Scientist: The target is a DUF413 domain-containing protein from Alteromonadales, with the sequence MPLVHGFIFENKFYDDTHFPHGFGKTGDFTIAEAEILTDIGRRLHMLEQEVCTPTNEVEKQFSQMCKEQSEGQTRIELLWQKYRRLTVYKPFHNLNGGRAA

The starting nanobody, numbered sequentially along its chain, is QVQLQESGGGLVQAGGSLRLSCAASGRSIDDFEVAWFRQTPGKEREFVAAIEVRTGRTLYADSVKGRLTISRGNAKNTVSLQMNVLKPDDTAVYYCAAIEDTDDYYRKYWGQGTQVTVSS

Predicted structure:
């Protein structure tokens, strides 16, 4: 299976609710970050939700970070945590607003 | 570690042009993505354009499509925003930001802004 930054490529990742014009057009992400998130964000989400099994050390480390709720160690891990902070915690300063199970 | 100074703002009639410049000191601008944002009073800062300086890759907000061009400036250690066919809606304070995105950290450095006013 093809790997992108050490993660299995799935489909392109989009978030039309929080980033209807793409990740790169809000100023929250660099061009490179937006590209990475688009390319592997679906896989990162699947690993976080435990709907797939990590297949290599990069994915295992990412999954462990998610399970332990520990601080990310890699660029990809920090990027995903940044995305989660922007989409889960404070869209309306409401801890339950926008939450999806 | 890096200081940014915007210049080139001013008053211009609708349909006119301006060229903004973002000059970096303290560090090479090649280490950064440089982005322009703009803000009108009472609104959130809006993304305008970005350039990954080392590679030349660019990205533009849909609202400025085809009218603005971000590029490495002619002067040493600068990035330029060429603004053509200006509209009253382009009136804002324009800020440049230098964004450092490495394996270890993410940092954003802001300039102080330059006013662009487009009269109808």
């Amino acid at each position: 299976m093809p790997l992108v930054h050490g993660f299995i490529f799935e489909n392109k990742f989009y978030d039309d609710t929080h980033f209807p014009h793409g990740f790169g057009k809000t100023g929250d992400f660099t061009i490179a970050e937006a590209e990475i998130l688009t390319d592997i964000g679906r896989r990162l989400h699947m690993l976080e939700q435990e709907v797939c099994t990590p297949t290599n050390e990069v994915e295992k480390q990412f999954s462990q970070m998610c399970k332990e709720q520990s601080e990310g160690q890699t660029r990809i891990e920090l990027l995903w945590q940044k995305y989660r902070r922007l989409t889960v915690y404070k869209p309306f300063h409401n801890l339950n607003g926008g939450r999806a199970a | 570690q890096v200081q940014l100074q915007e210049s080139g703002g001013g008053l211009v009639q609708a349909g006119g042009s301006l060229r903004l410049s973002c000059a970096a000191s303290g560090r090479s601008i090649d280490d950064f993505e440089v982005a322009w944002f703009r803000q009108t009073p009472g609104k959130e800062r809006e993304f305008v354009a970005a350039i990954e300086v080392r590679t030349g890759r660019t990205l533009y907000a849909d609202s400025v499509k085809g009218r603005l061009t971000i590029s490495r400036g002619n002067a040493k250690n600068t990035v330029s925003l060429q603004m053509n066919v200006l509209k009253p809606d382009d009136t804002a304070v324009y800020y440049c930001a230098a964004i450092e995105d490495t394996d270890d950290y993410y940092r954003k450095y802001w300039g102080q802004g330059t006013q662009v006013t487009v009269s109808s």

Colleague: All the structures here are computed, and every verdict on binding comes from those predictions rather than from measurement.

Scientist: What happens with Asp103Val and Tyr106Lys, both in the binder's CDR3?

Colleague: The candidate is predicted to bind far better and becomes the current lead. Asp103 only grazes the target, whereas valine rests against target Leu78, Leu79 and Lys82, a greasy helical surface that plausibly suits it. Lys106 gives up the tyrosine's contact with target Glu33. Binder Thr102 gains a hold on target Asp28 and Phe29, while binder Asp101 loses contacts, including its salt bridge to target Arg75. Neither substitution can take sole credit.

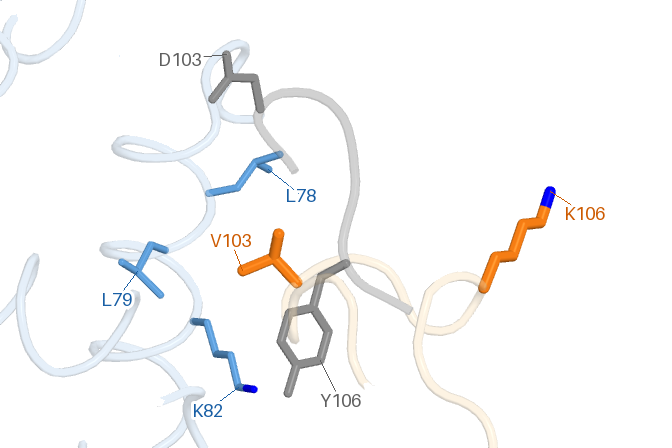
Asp103Val and Tyr106Lys near target Leu78, Leu79 and Lys82, with old side chains in gray, new ones in orange and target residues in blue. Each close-up shows one of several predicted models, with close polar atoms joined by dashes; the text goes by what most predictions agree on, which may be fewer bonds.

Scientist: How about Glu52Leu in CDR2 with Thr102Ala in CDR3?

Colleague: That is expected to be a much weaker binder, with no reliable placement on the target. Binder Glu52 hardly reaches target Ile31 and Ala32, but Thr102 hydrogen-bonds to target Asp28, Glu33 and Lys82. Alanine has no hydroxyl, so losing the side chain's share of that network is the likelier cause.

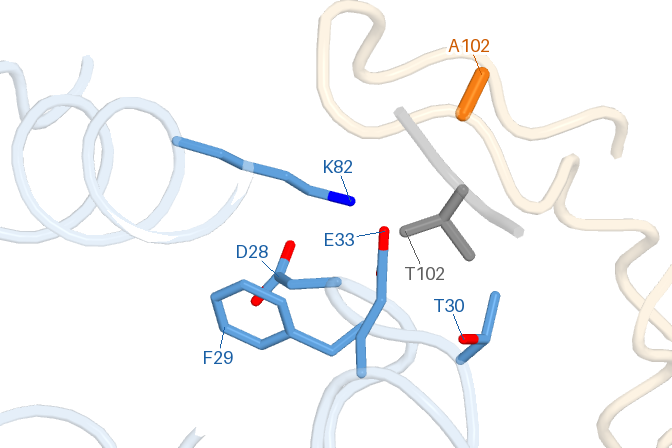
Thr102Ala beside target Asp28, Phe29, Glu33 and Lys82.

Scientist: And Glu33Asp in CDR1 with Glu100Phe in CDR3?

Colleague: This pair ranks higher, and both substitutions enter the current lead. The shorter Asp33 stops packing against target Ile31 but keeps the hydrogen bond to its backbone and the contact with target Thr30. Glu100 only brushes target Arg75, and Phe100 only brushes target Thr30 and Glu33. Binder Phe37, Tyr60 and Ile99 gain contacts along the target's Lys25 to Gly27 loop, while Phe47 and Asp62 lose some. The benefit may come from a subtly different seating.

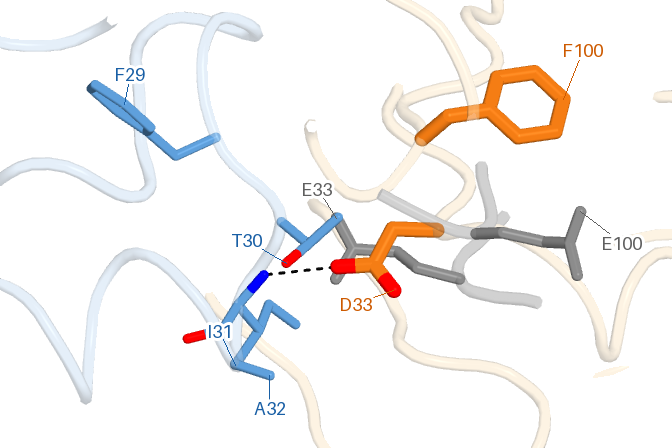
Glu33Asp and Glu100Phe with target Phe29, Thr30, Ile31 and Ala32.

Scientist: What do Asp33Glu and Asp101Glu do?

Colleague: They bring a large predicted loss, and the complex has no dependable model. In the current lead, Asp33 bonds to the target's Ile31 backbone, and Asp101 pairs with target Arg75 while lying near the like-charged target Glu33. Both substitutions keep the charge but add length. Earlier designs dock with glutamate at 33, so I suspect a tight spacing requirement at 101.

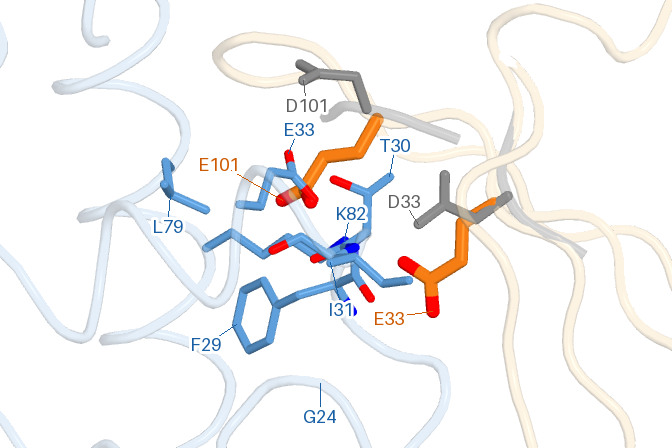
Asp101Glu and Asp33Glu overlaid on the earlier pose, near target Thr30, Ile31, Glu33 and Lys82.

Scientist: What about Tyr105Ser and Lys108Thr in CDR3?

Colleague: Together they are expected to enhance affinity, and this becomes the current lead. Neither residue at 105 has a lasting target contact. Lys108 lies against target Gly27 and forms a salt bridge with target Asp28; threonine trades those for a hydrogen bond to the Gly27 backbone. Binder Ala50 also settles against target Ile31. A short polar side chain may fit this loop more neatly, though the serine could contribute indirectly.

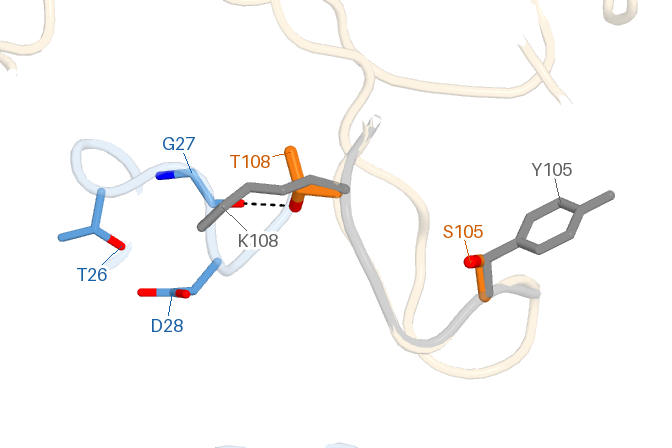
Lys108Thr and Tyr105Ser with target Thr26, Gly27 and Asp28.

Scientist: Suppose CDR3 takes Phe100Leu and Asp101Gly.

Colleague: The candidate ranks far lower. Leu100, like the phenylalanine, makes only glancing contact. Gly101 loses the aspartate's salt bridge to target Arg75 and its packing against target Glu33. Relieving the repulsion from that glutamate doesn't seem to compensate, and glycine may also loosen the loop.

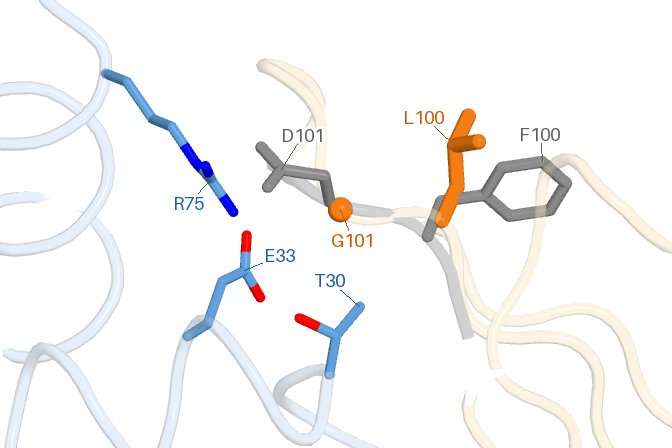
Asp101Gly and Phe100Leu near target Thr30, Glu33 and Arg75.

Scientist: How does CDR2 respond to Glu52Arg and Arg57Lys?

Colleague: Binding is predicted to be far worse, with no convincing pose. Arg57 lies against target Ile31 and forms a salt bridge with target Glu35. Lysine keeps the charge but lacks the broad guanidinium group, while Arg52 puts a bulky cation where glutamate skims target Ile31 and Ala32. Either could upset the fit.

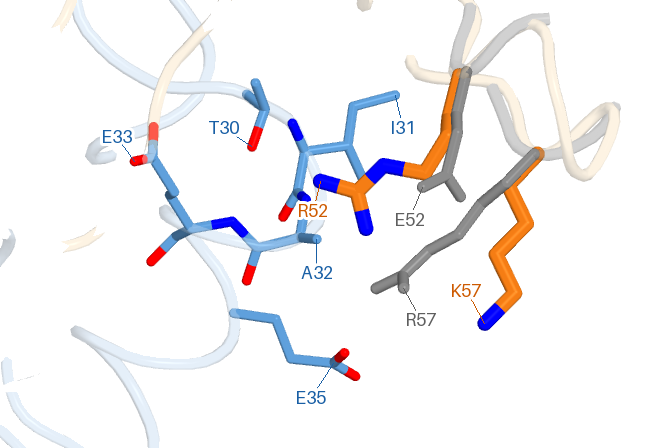
Glu52Arg and Arg57Lys overlaid on the earlier pose, beside target Ile31, Ala32 and Glu35.

Scientist: And Leu59Phe in CDR2 with Ile99Leu in CDR3?

Colleague: I'd expect a much weaker binder, since the prediction finds no trustworthy arrangement. Leu59 sits against target Gly24 and Lys25, and Ile99 against target Gly27, Phe29 and Thr30. Both replacements stay hydrophobic, which suggests that shape matters along this loop.

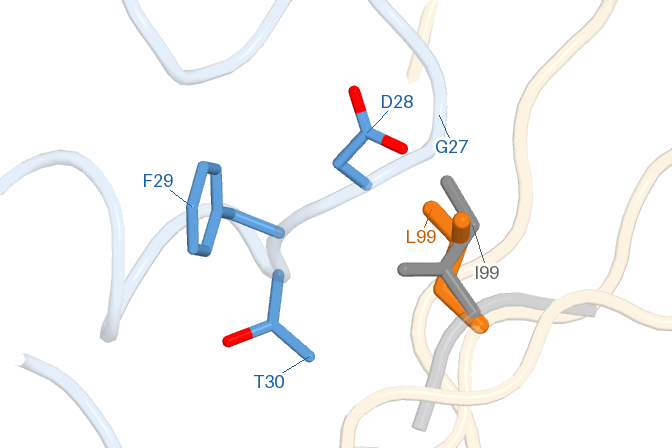
Ile99Leu overlaid on the earlier pose, near target Gly27, Phe29 and Thr30.

Scientist: What if Asp33Glu is paired with Phe100Leu?

Colleague: That is expected to reduce affinity sharply. Glu33 keeps the bond to the target's Ile31 backbone and adds packing there, while Leu100 has no persistent contact. Binder Asp62 gains a salt bridge to target Lys25, but binder Phe37, Arg57 and Ile99 lose contacts with target Thr26, Ile31 and Gly27, respectively. The longer acid may improve its own contact at the expense of others.

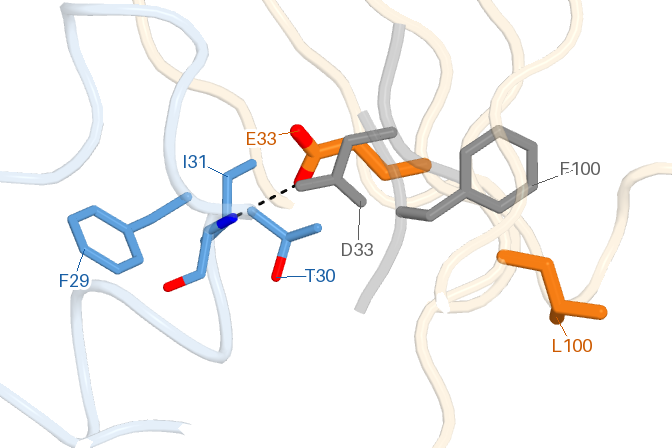
Asp33Glu and Phe100Leu with target Phe29, Thr30 and Ile31.

Scientist: How do Asp33Asn and Glu52Arg fare?

Colleague: They rank much lower, and the placement is uncertain. Asparagine could in principle keep Asp33's bond to the target's Ile31 backbone, but it removes a negative charge just as Arg52 reverses another. Both candidates with Arg52 lack a reliable pose, making it a suspect, though it never appears alone.

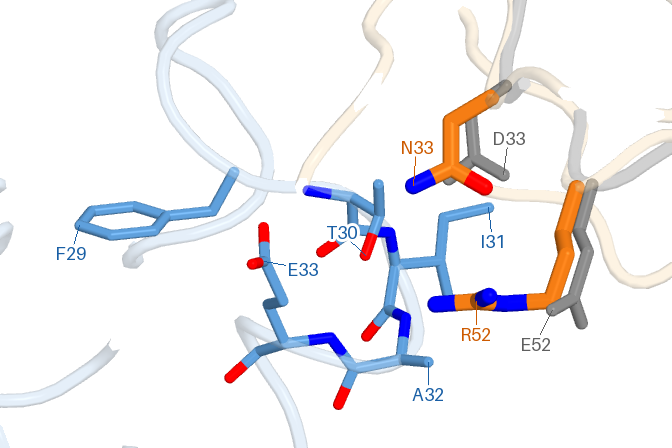
Asp33Asn and Glu52Arg overlaid on the earlier pose, near target Thr30, Ile31 and Ala32.

Scientist: What comes of Ile99Leu with Phe100Ile?

Colleague: There is a predicted loss. Leu99 still meets target Gly27 and Phe29 but exchanges Thr30 for Asp28. Ile100 stays as peripheral as the phenylalanine, and binder Thr102 gains a hydrogen bond to target Lys82. These small shifts don't clearly explain the result. Since Leu99 permits a pose here, Phe59 looks more responsible for the earlier loss of one.

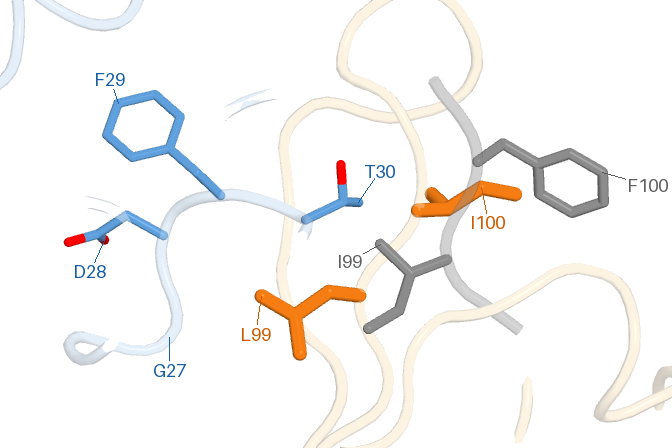
Ile99Leu and Phe100Ile beside target Gly27, Asp28, Phe29 and Thr30.

Scientist: And Asp33Glu with Val103Asp?

Colleague: This one is predicted to bind much worse. Glu33 again adds packing on target Ile31. Val103, which rests on target Arg75 in the current lead, gives way to an aspartate that scarcely reaches it. The binder shifts, gaining contacts through Phe47 and Glu52 but losing the same Phe37, Arg57 and Ile99 contacts as with Asp33Glu and Phe100Leu. That repetition points toward the longer side chain at 33.

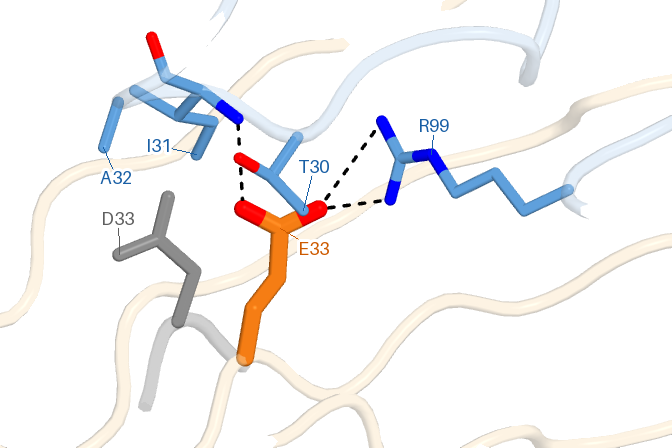
Asp33Glu near target Thr30, Ile31 and Ala32.

Scientist: What about Ala50Leu and Leu59Glu in CDR2?

Colleague: The predicted loss is large, and no credible pose emerges. Ala50 fits against target Ile31, where leucine may be too big. Glu59 replaces a nonpolar contact with target Gly24 and Lys25, and any attraction to that lysine fails to rescue the pair.

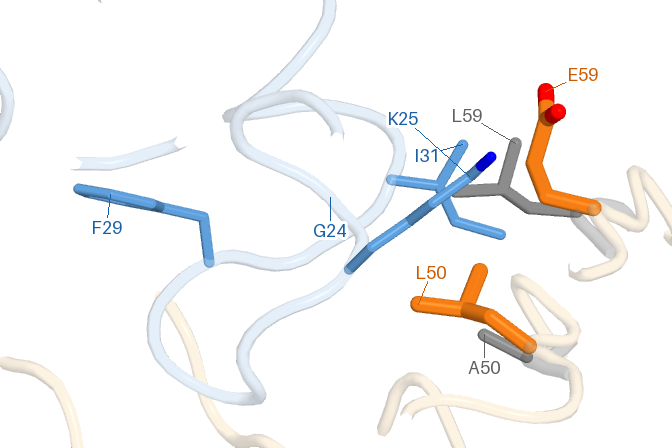
Leu59Glu and Ala50Leu overlaid on the earlier pose, beside target Gly24, Lys25 and Ile31.

Scientist: How does Ile51Arg in CDR2 do with Asp101Gly?

Colleague: It ranks far below the current lead and has no well-defined pose. Gly101 cannot keep the salt bridge to target Arg75. Ile51 hardly contacts target Ile31, but this position usually faces the nanobody's core, so arginine might disturb the fold.

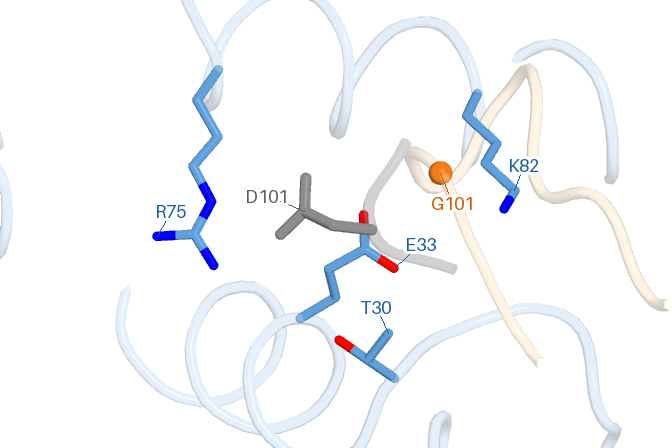
Asp101Gly overlaid on the earlier pose, near target Thr30, Glu33, Arg75 and Lys82.

Scientist: What if Ile99Leu accompanies Val103Asp?

Colleague: That is expected to be a weaker binder. Leu99 keeps target Gly27 but loses Phe29 and Thr30, while Asp103 lies against target Arg75 without forming a salt bridge. Binder Asp101 gains a hydrogen bond to target Thr30, but binder Ala50 and Leu59 lose target Ile31 and Lys25, respectively. Thinner packing is a plausible cause.

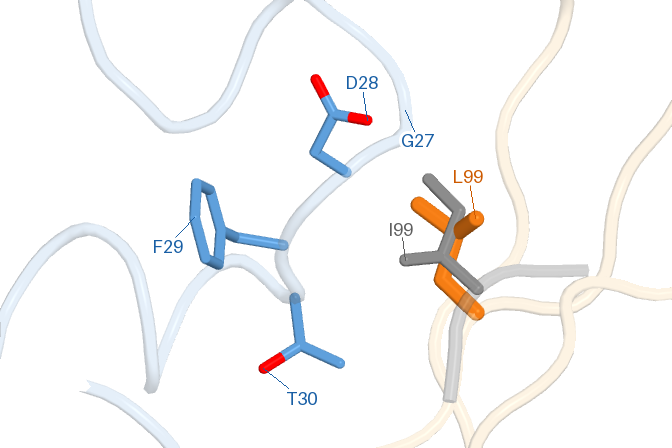
Ile99Leu with target Gly27, Asp28, Phe29 and Thr30.

Scientist: And Ala50Gln with Asp101Tyr?

Colleague: The pair is expected to reduce affinity greatly, leaving the binding mode unresolved. Glutamine puts polar bulk where Ala50 meets target Ile31, and tyrosine replaces the acid paired with target Arg75 with a large ring. Either could crowd the interface.

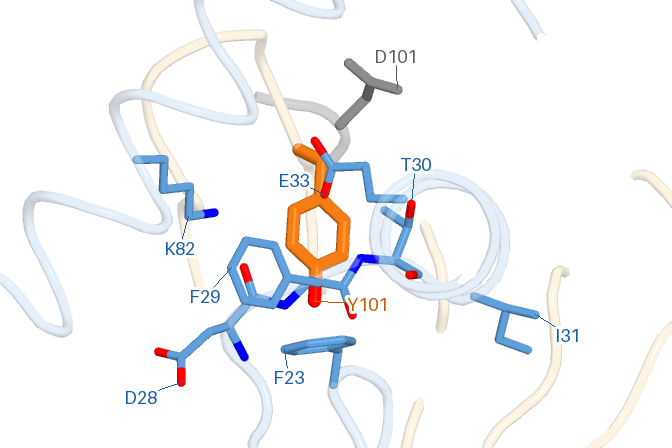
Asp101Tyr overlaid on the earlier pose, near target Phe29, Thr30, Glu33 and Lys82.

Scientist: Which design comes out best overall?

Colleague: The one carrying Glu33Asp, Glu100Phe, Asp103Val, Tyr105Ser, Tyr106Lys and Lys108Thr. It ranks far above the start and has a confidently predicted interface. Its sequence is QVQLQESGGGLVQAGGSLRLSCAASGRSIDDFDVAWFRQTPGKEREFVAAIEVRTGRTLYADSVKGRLTISRGNAKNTVSLQMNVLKPDDTAVYYCAAIFDTVDSKRTYWGQGTQVTVSS

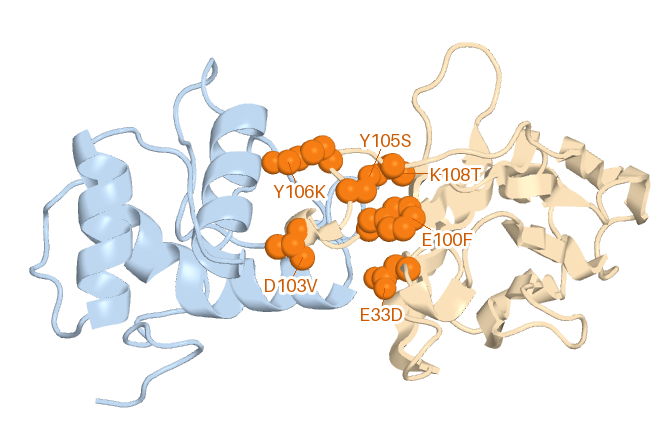
The whole final complex, with the target in pale blue, the binder in pale orange and side chains that differ from the start as orange spheres.

Scientist: So what does this target want from a binder?

Colleague: The predictions favor a close fit along the target's Gly24 to Thr30 loop. The binder's Phe37, Phe47, Leu59 and Ile99 supply nonpolar packing there, with hydrogen bonds from Tyr60's backbone and Thr108. At target Ile31, they favor short side chains: Asp33 to bond with the backbone and Ala50 to pack beside it.

On the target's helices, they favor binder Arg57 paired with Glu35, binder Asp101 paired with Arg75, and binder Thr102 bonding to Glu33 while resting on Leu78 and Lys82. A small hydrophobic residue at binder position 103 appears preferable to an acid. Phe100 is worth keeping, although its contacts don't show why.

They argue against extra length at binder positions 33 and 50, replacing Glu52, Leu59 or Asp101, losing Thr102's hydroxyl, and even swapping Ile99 for leucine. Every substitution comes with a partner, so each of these preferences is an inference.